Tuning a minibinder against the ribonuclease P protein

An arginine projects from a strand of the ribonuclease P protein component from Prevotellaceae, offering a partner both a charged tip and a long hydrocarbon stem. A 92-residue minibinder lays its first helix across this arginine and pairs its first strand with a nearby target strand.

Target sequence: MVEKPSNSFPKQERICSKKLMDRLFNGRESHAMSAYPIRVIYRFETQEGGDDELPKAQVLMSVPKKCFKRAVKRNRVKRQMREAYRCNRHLLTAQVPENKSVLIAFVWLDAALYPTKEVAEKMKNLLQRISEKL

Starting binder: QEEEEEETTRRQFFALEAIVDELVMKYMKNIKTAEISRKENGFTIEFEIEVGDKTYEAEFSVSKEDIKSKKLPEIREMLEKFLRSFIERAEQ

Structure prediction before any mutation:
């Protein structure tokens, strides 16, 4: 289906660049935080030049094959995390200063499916804790 | 060489991630979040720990020298002992 109920998760909020991914996963200033079964890897970026077109946060959702052999389950969990992020990202983005932005990867850790409500609660907790580190 | 030292530090970071994820799962009733931060001479692990209705902040540090001189199972044991002791004291 082409229909997506929300257009509030635009491409620019997704990490699509190899350069950004290298900086996030291999950089010296990256942090890892877990609220089981979700781990985040995040880093704060300083914006130079005052470019207003960059989003406050750019994210990646990862559900490794070691967690679920079937793509259907991995895609289901990925959708759960995206929806939870979309509904709660304001807890972080509203706190990000004008001259900064955040790179975040969300990585699933468990081989079990979780209720959507629980995924949302873990997402909210992580986003709040990241905002408190600003 | 600096590149080799950086690669070693990244491997240490990932190894600590695995240990922390295992312990967060084991103590998920108490550990709400756990954060690993890279520091100049090692790593710091910050825990948000809930006991009853109270929330506590706990910190465990591992130096680069500790990681080099100790094996990963020993570091895991030290961290788990720290967590259990903290939780037990908070329960009193």

Every structure and every verdict on binding here comes from computation, and none from measurement. A script picks the substitutions, and each mutant is built on and compared with the best design so far, called the template.

Q: The binder's Glu17, in the first helix, rests against target Ala32 and that arginine, Arg39. With Glu17→Met, would the binder hold on more firmly?

A: Yes, far more firmly, by prediction, and this mutant becomes the template. Methionine keeps both contacts and also reaches target Ile41. The glutamate has no salt bridge to Arg39, so this spot probably suits a nonpolar side chain better.

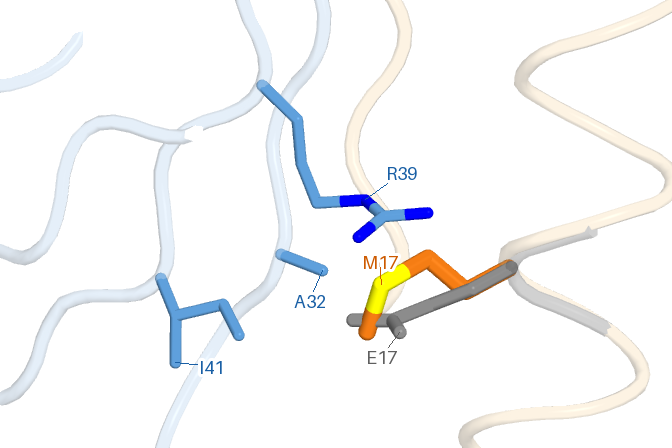
Glu17→Met, with the old side chain gray, the new one orange, and target Ala32, Arg39 and Ile41 blue. Throughout, dashed lines are the polar contacts of just the one model drawn; the text follows the consensus of the predictions, so the two can differ.

Q: In the same helix, Glu6 lies against target Arg28 and forms a salt bridge with it. Tighter or looser binding after Glu6→Arg?

A: Looser, in the model, so Glu6 stays. Two positive charges now sit close together, a likely source of repulsion. Binder Arg10 also loses its hydrogen bond to the backbone of target Asn26.

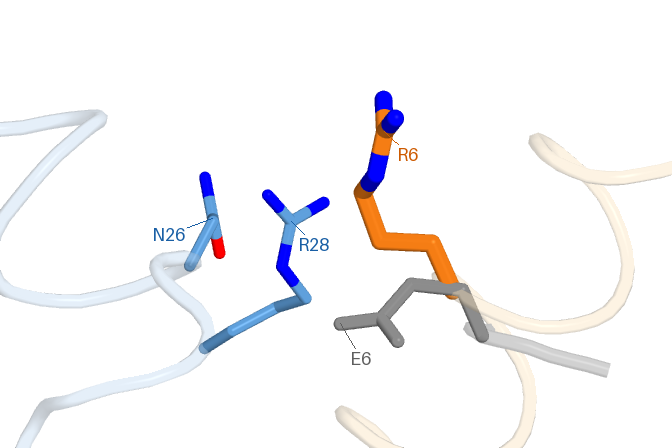
Glu6→Arg beside target Asn26 and Arg28.

Q: Ile36, in the binder's first strand, shares a backbone hydrogen bond with target Ala32. Briefly, what does Ile36→Val do?

A: It improves predicted binding, and Val36 joins the template. The backbone bond persists. Elsewhere, binder Lys32 meets target Asn125, while binder Glu48 nears the like-charged target Glu132. Valine suits strands, but these contacts do not clearly explain the gain.

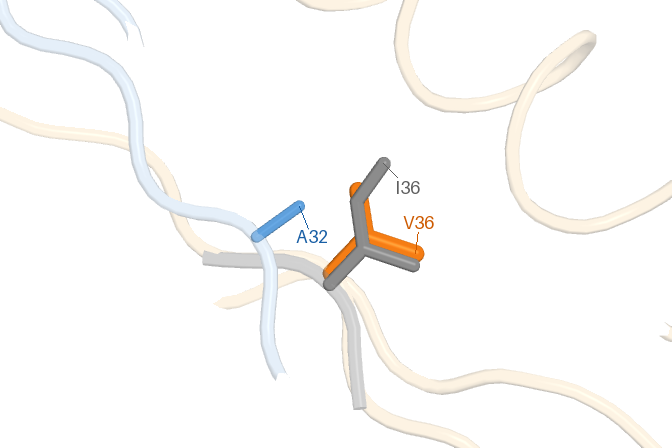
Ile36→Val beside target Ala32.

Q: On the helix, Phe13 touches target His31 and Ala32, while Met17 now contacts target Ala32, Met33, Ser34 and Arg39. If the binder carried Phe13→Trp and Met17→Ala, would binding strengthen?

A: No, it is expected to stay about the same, and the template is unchanged. Tryptophan adds target Ser30, alanine only grazes Ala32 and Arg39, and binder Thr33 picks up target Asn125. Gains and losses may cancel, or both substitutions may matter little.

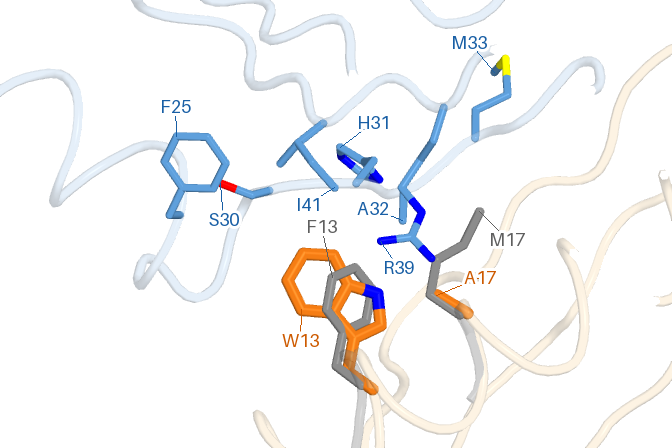
Phe13→Trp and Met17→Ala, with target residues including Ser30, His31, Ala32 and Arg39.

Q: Met17 still spans target Ala32 to Ser34 and Arg39, while its neighbour Ala18 scarcely reaches Arg39. What is the expected outcome of Met17→Ala with Ala18→Asp?

A: Binding is predicted to improve, and both substitutions enter the template. Ala17 makes little contact, but Asp18 forms a salt bridge with Arg39. Binder Phe14, Thr33 and Glu35 gain contacts with target Ile41, Asn125 and His31, respectively. The new charge pair plausibly helps, though Asp18 is not tested alone.

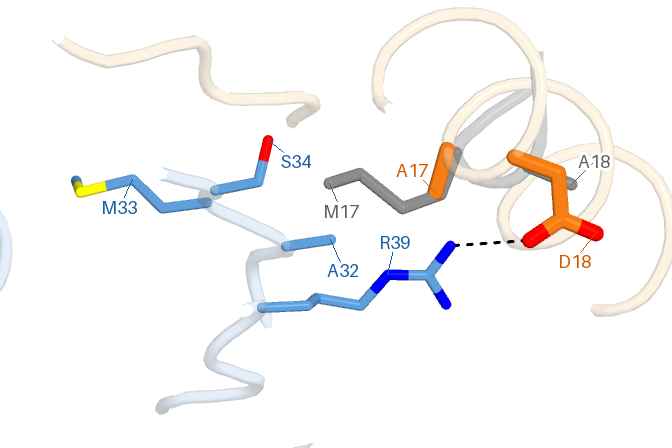
Met17→Ala and Ala18→Asp with target Ala32, Met33, Ser34 and Arg39.

Q: Ser63, in the binder's third strand, has no lasting contact with the target. Would Ser63→Pro give a firmer hold?

A: No, the modelled hold is about as firm as before, and Ser63 stays. Proline can disrupt strands, but it too remains out of contact, which may be why it makes little difference.

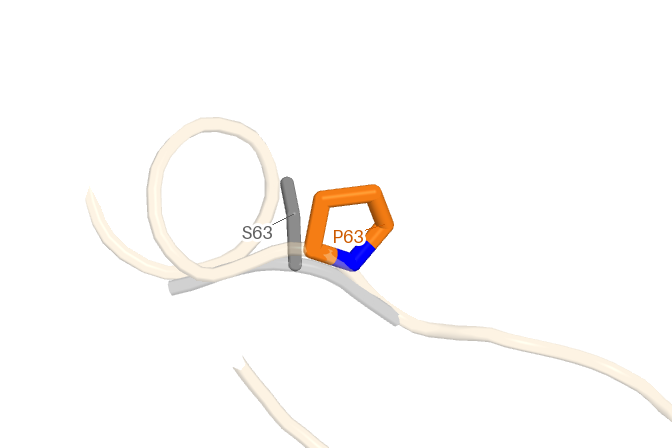
Ser63→Pro, with no target residue close enough to draw.

Q: Thr33, in the binder's first strand, sits against Asn125 on a target helix. Tighter or looser after Thr33→His?

A: Much looser, by prediction, so the template keeps threonine. Histidine leans on target Arg129 instead, and binder Lys32 and Glu48 lose their packing against Asn125 and Arg129, respectively. Despite new contacts along the binder's helix, the ring seems a poor fit here.

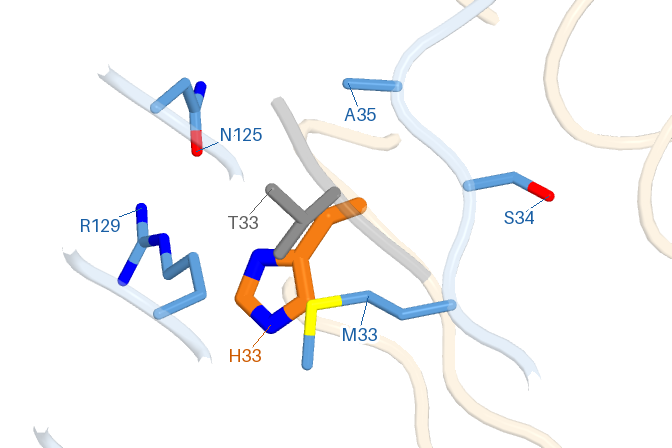
Thr33→His near target Ser34, Asn125 and Arg129.

Q: The binder's helical Phe13 covers target His31 and Ala32, and its strand residue Ser37 hydrogen-bonds to His31. In short, how do Phe13→Ser and Ser37→Asn affect binding?

A: They greatly impair computed binding, and neither is kept. Ser13 makes no stable contact and Asn37 only brushes His31. Binder Phe14, Glu35 and Arg38 lose packing too. Uncovering the His31 patch is a likely cause, but the blame cannot be divided between the two.

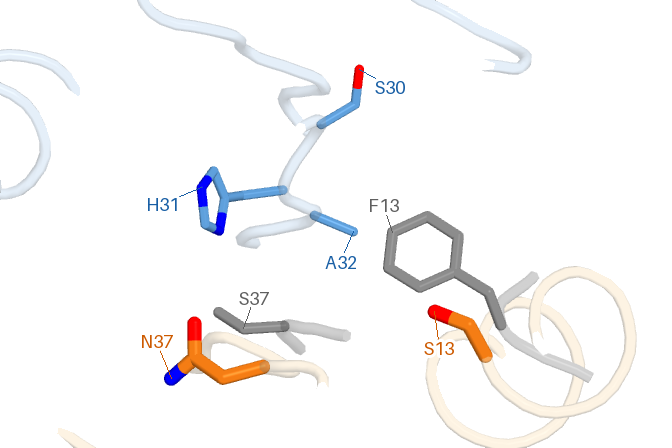
Phe13→Ser and Ser37→Asn with target Ser30, His31 and Ala32.

Q: Binder Ala34 pairs with target Ser34 through a backbone hydrogen bond between their strands. If the binder carried Ala34→Gly, would binding get stronger?

A: No, it is predicted to weaken, and Ala34 remains. The backbone bond gives way to glancing contacts. The helix gains some contacts but loses others, including binder Glu6's salt bridge to target Arg28. Glycine's flexibility may loosen the strand pairing.

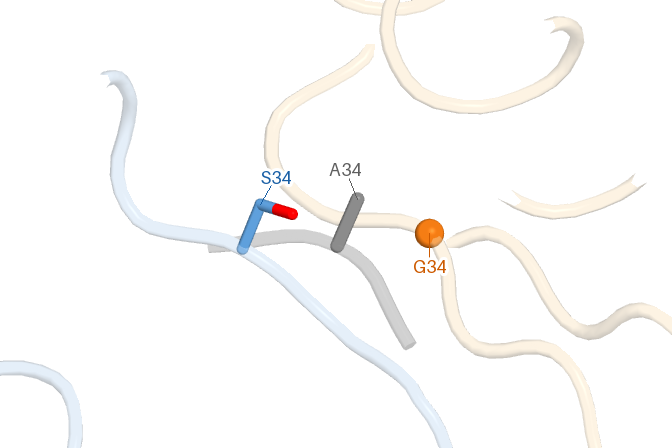
Ala34→Gly opposite target Ser34.

Q: Back on the helix, Ala17 lightly brushes target Ala32 and Arg39. How should Ala17→Tyr compare with the template?

A: Predicted binding is much worse, so alanine stays. Tyrosine contacts target Ala32, Arg39 and Ile41 and even hydrogen-bonds to Arg39. However, binder Phe14 loses Ile41, and binder Lys32 and Thr33 lose target Asn125. The rigid ring may be too bulky for a spot that accepts alanine or flexible methionine.

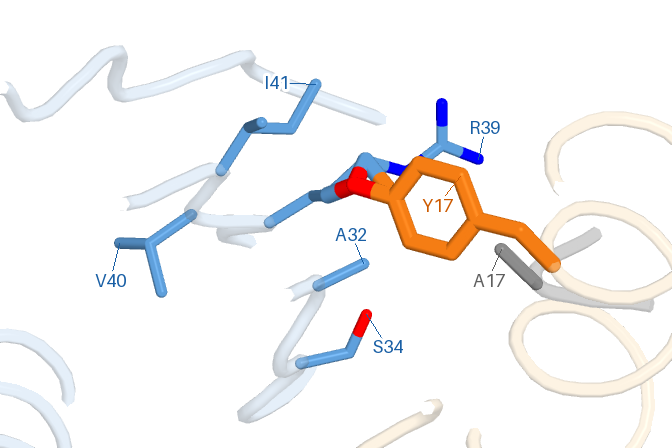
Ala17→Tyr near target Ala32, Arg39 and Ile41.

Q: Binder Thr33 rests on target Asn125. Would the binder hold on more firmly with Thr33→Ser?

A: No, far less firmly in the model, and the template stands. Serine merely skims target Ser34, Ala35, Asn125 and Arg129, and binder Lys32 leaves Asn125. Serine retains the hydroxyl, so threonine's methyl group probably matters, through packing or by favoring a strand shape.

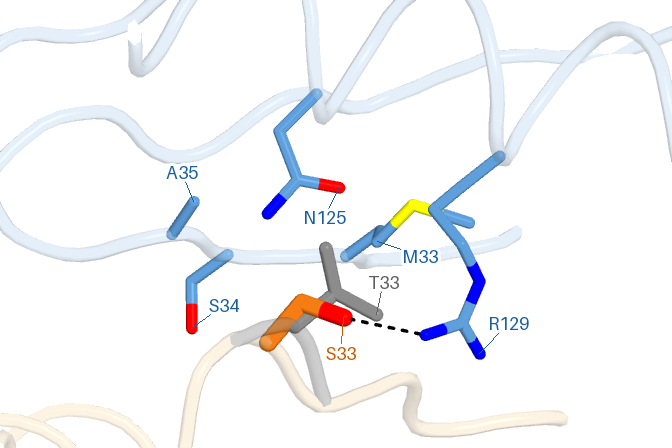
Thr33→Ser with target Ser34, Ala35, Asn125 and Arg129.

Q: Further along that strand, Ser37 hydrogen-bonds to target His31. Tighter or looser after Ser37→Thr?

A: Neither, really, by prediction, and Ser37 is retained. Threonine keeps the bond and adds packing against His31, which also gains a hydrogen bond with binder Glu35. There seems to be room for a methyl group, but little reward.

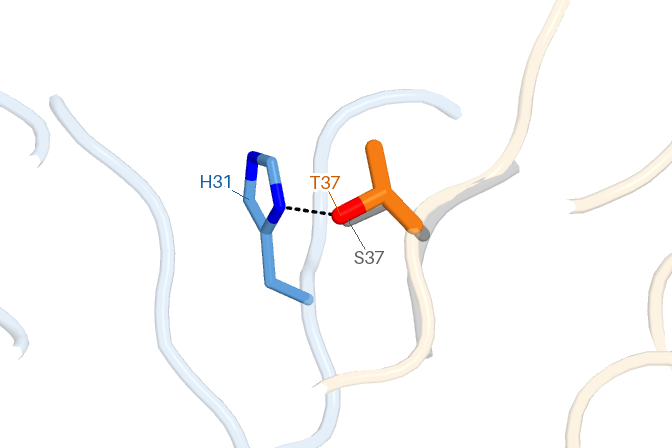
Ser37→Thr beside target His31.

Q: Met25, on the binder's helix, lies against Tyr36 in a target loop, and binder Ala34 bonds to the backbone of target Ser34. Briefly, what do Met25→Lys and Ala34→Gly do?

A: They impair modelled binding, and both are dropped. Lysine finds no lasting partner, while the Ser34 backbone bond and binder Glu6's salt bridge disappear again. The glycine is harmful alone, so lysine's share is uncertain.

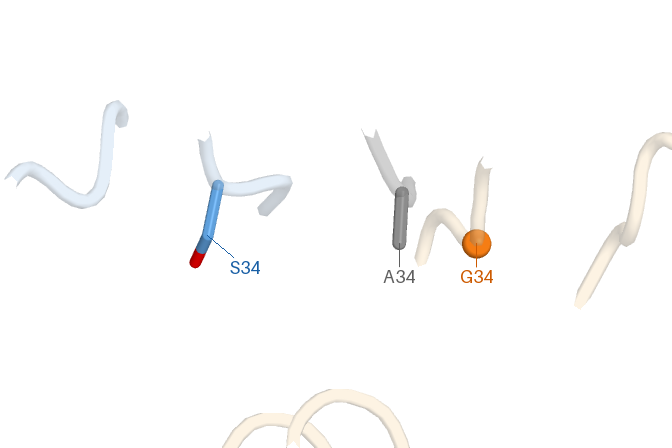
The Ala34→Gly substitution with target Ser34.

Q: The binder's helical Arg10 touches target Asn26 and hydrogen-bonds to its backbone, while binder Ser37 bonds to target His31. With Arg10→Leu and Ser37→Thr, would binding strengthen?

A: No, computed binding stays about level, and the template is unchanged. Leucine touches Asn26 without the hydrogen bond, threonine again bonds to and rests against His31, and binder Thr33 loses target Asn125. Since Ser37→Thr alone is neutral, Arg10's bond appears dispensable.

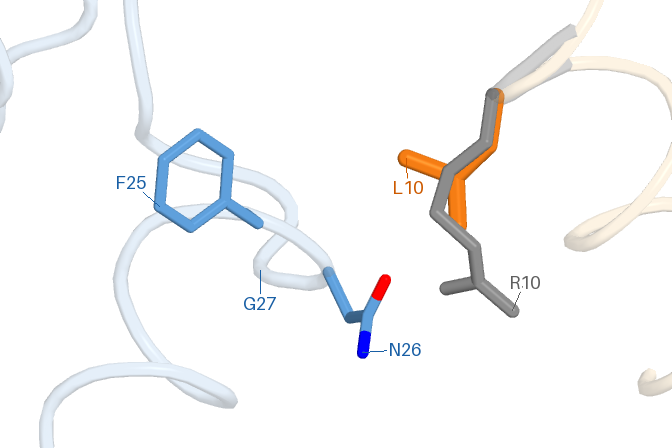
Arg10→Leu beside target Phe25, Asn26 and Gly27.

Q: In the template, Thr33 still contacts target Asn125. What outcome is expected from Thr33→Asn?

A: Predicted binding falls sharply, so Thr33 stays. Asparagine lies against target Arg129 and hydrogen-bonds to it, while contacts shift along the helix and binder Glu6 loses target Arg28. Like histidine and serine, asparagine lacks threonine's branch at the beta carbon, suggesting that shape counts for more here than polarity.

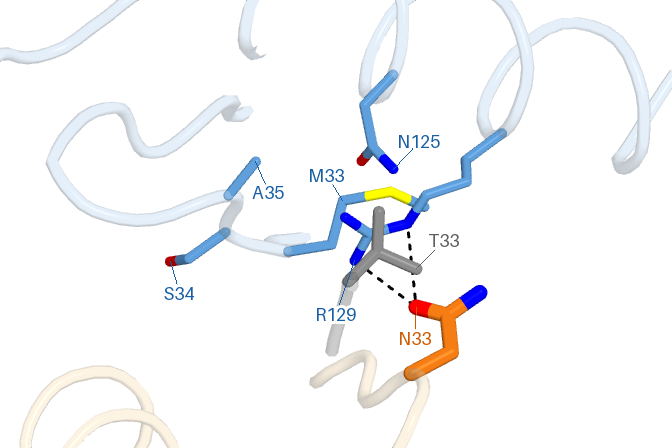
Thr33→Asn near target Ala35, Asn125 and Arg129.

Q: Glu46, in the binder's second strand, forms a salt bridge with target Lys133. Would Glu46→Gln make the grip firmer?

A: No, the predicted grip is much as before, and Glu46 remains. Glutamine hydrogen-bonds to Lys133, which may make up for the lost charge pair.

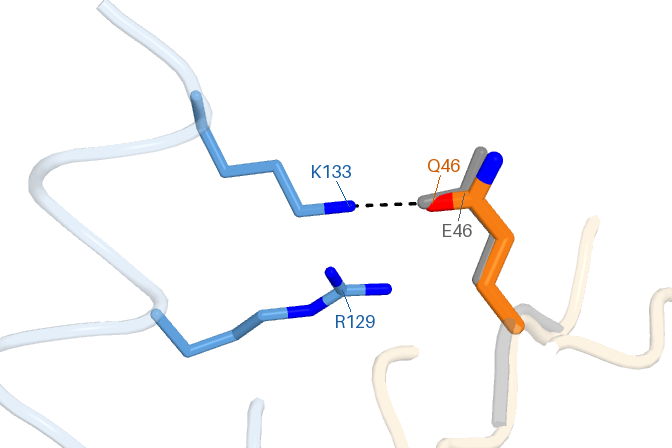
Glu46→Gln with target Arg129 and Lys133.

Q: Binder Met25 leans on the ring of target Tyr36. Tighter or looser after Met25→Glu?

A: Neither, in the model, so methionine stays. Glutamate keeps the contact and adds a hydrogen bond to Tyr36, but it approaches target Asp110, whose like charge may offset the gain.

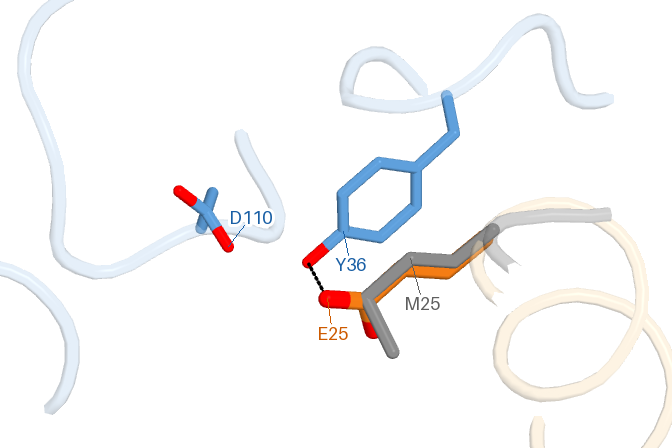
Met25→Glu beside target Tyr36 and Asp110.

The best design overall carries Glu17→Ala, Ala18→Asp and Ile36→Val. Its interface is confidently modelled, and it is predicted to bind far better than the starting binder.

Final binder: QEEEEEETTRRQFFALADIVDELVMKYMKNIKTAEVSRKENGFTIEFEIEVGDKTYEAEFSVSKEDIKSKKLPEIREMLEKFLRSFIERAEQ

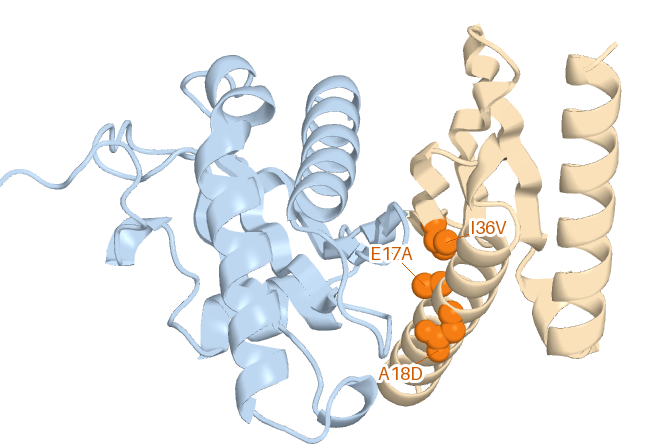
The final complex, with the target pale blue, the binder pale orange, and side chains that differ from the start as orange spheres.

The predictions favor a binder whose first strand pairs with target Ser34 and Ala32 through alanine at 34 and valine at 36, with threonine at 33 against target Asn125. On the helix, they favor a nonpolar residue of modest size at 17, either methionine or alanine accompanied by Asp18, which joins binder Asp21 in salt bridges to target Arg39. An aromatic ring at binder position 13 and serine or threonine at 37 suit the patch around target His31.

Acidic binder residues meet the target's other positive charges: Glu6 pairs with Arg28, Glu48 and Glu57 with Arg129, and Glu35 and Glu46 with Lys133. Binder positions 10, 25, 46 and 63 each tolerate at least one alternative. The predictions argue against arginine at 6, tyrosine at 17, glycine at 34, serine at 13 combined with asparagine at 37, and every tested replacement for Thr33.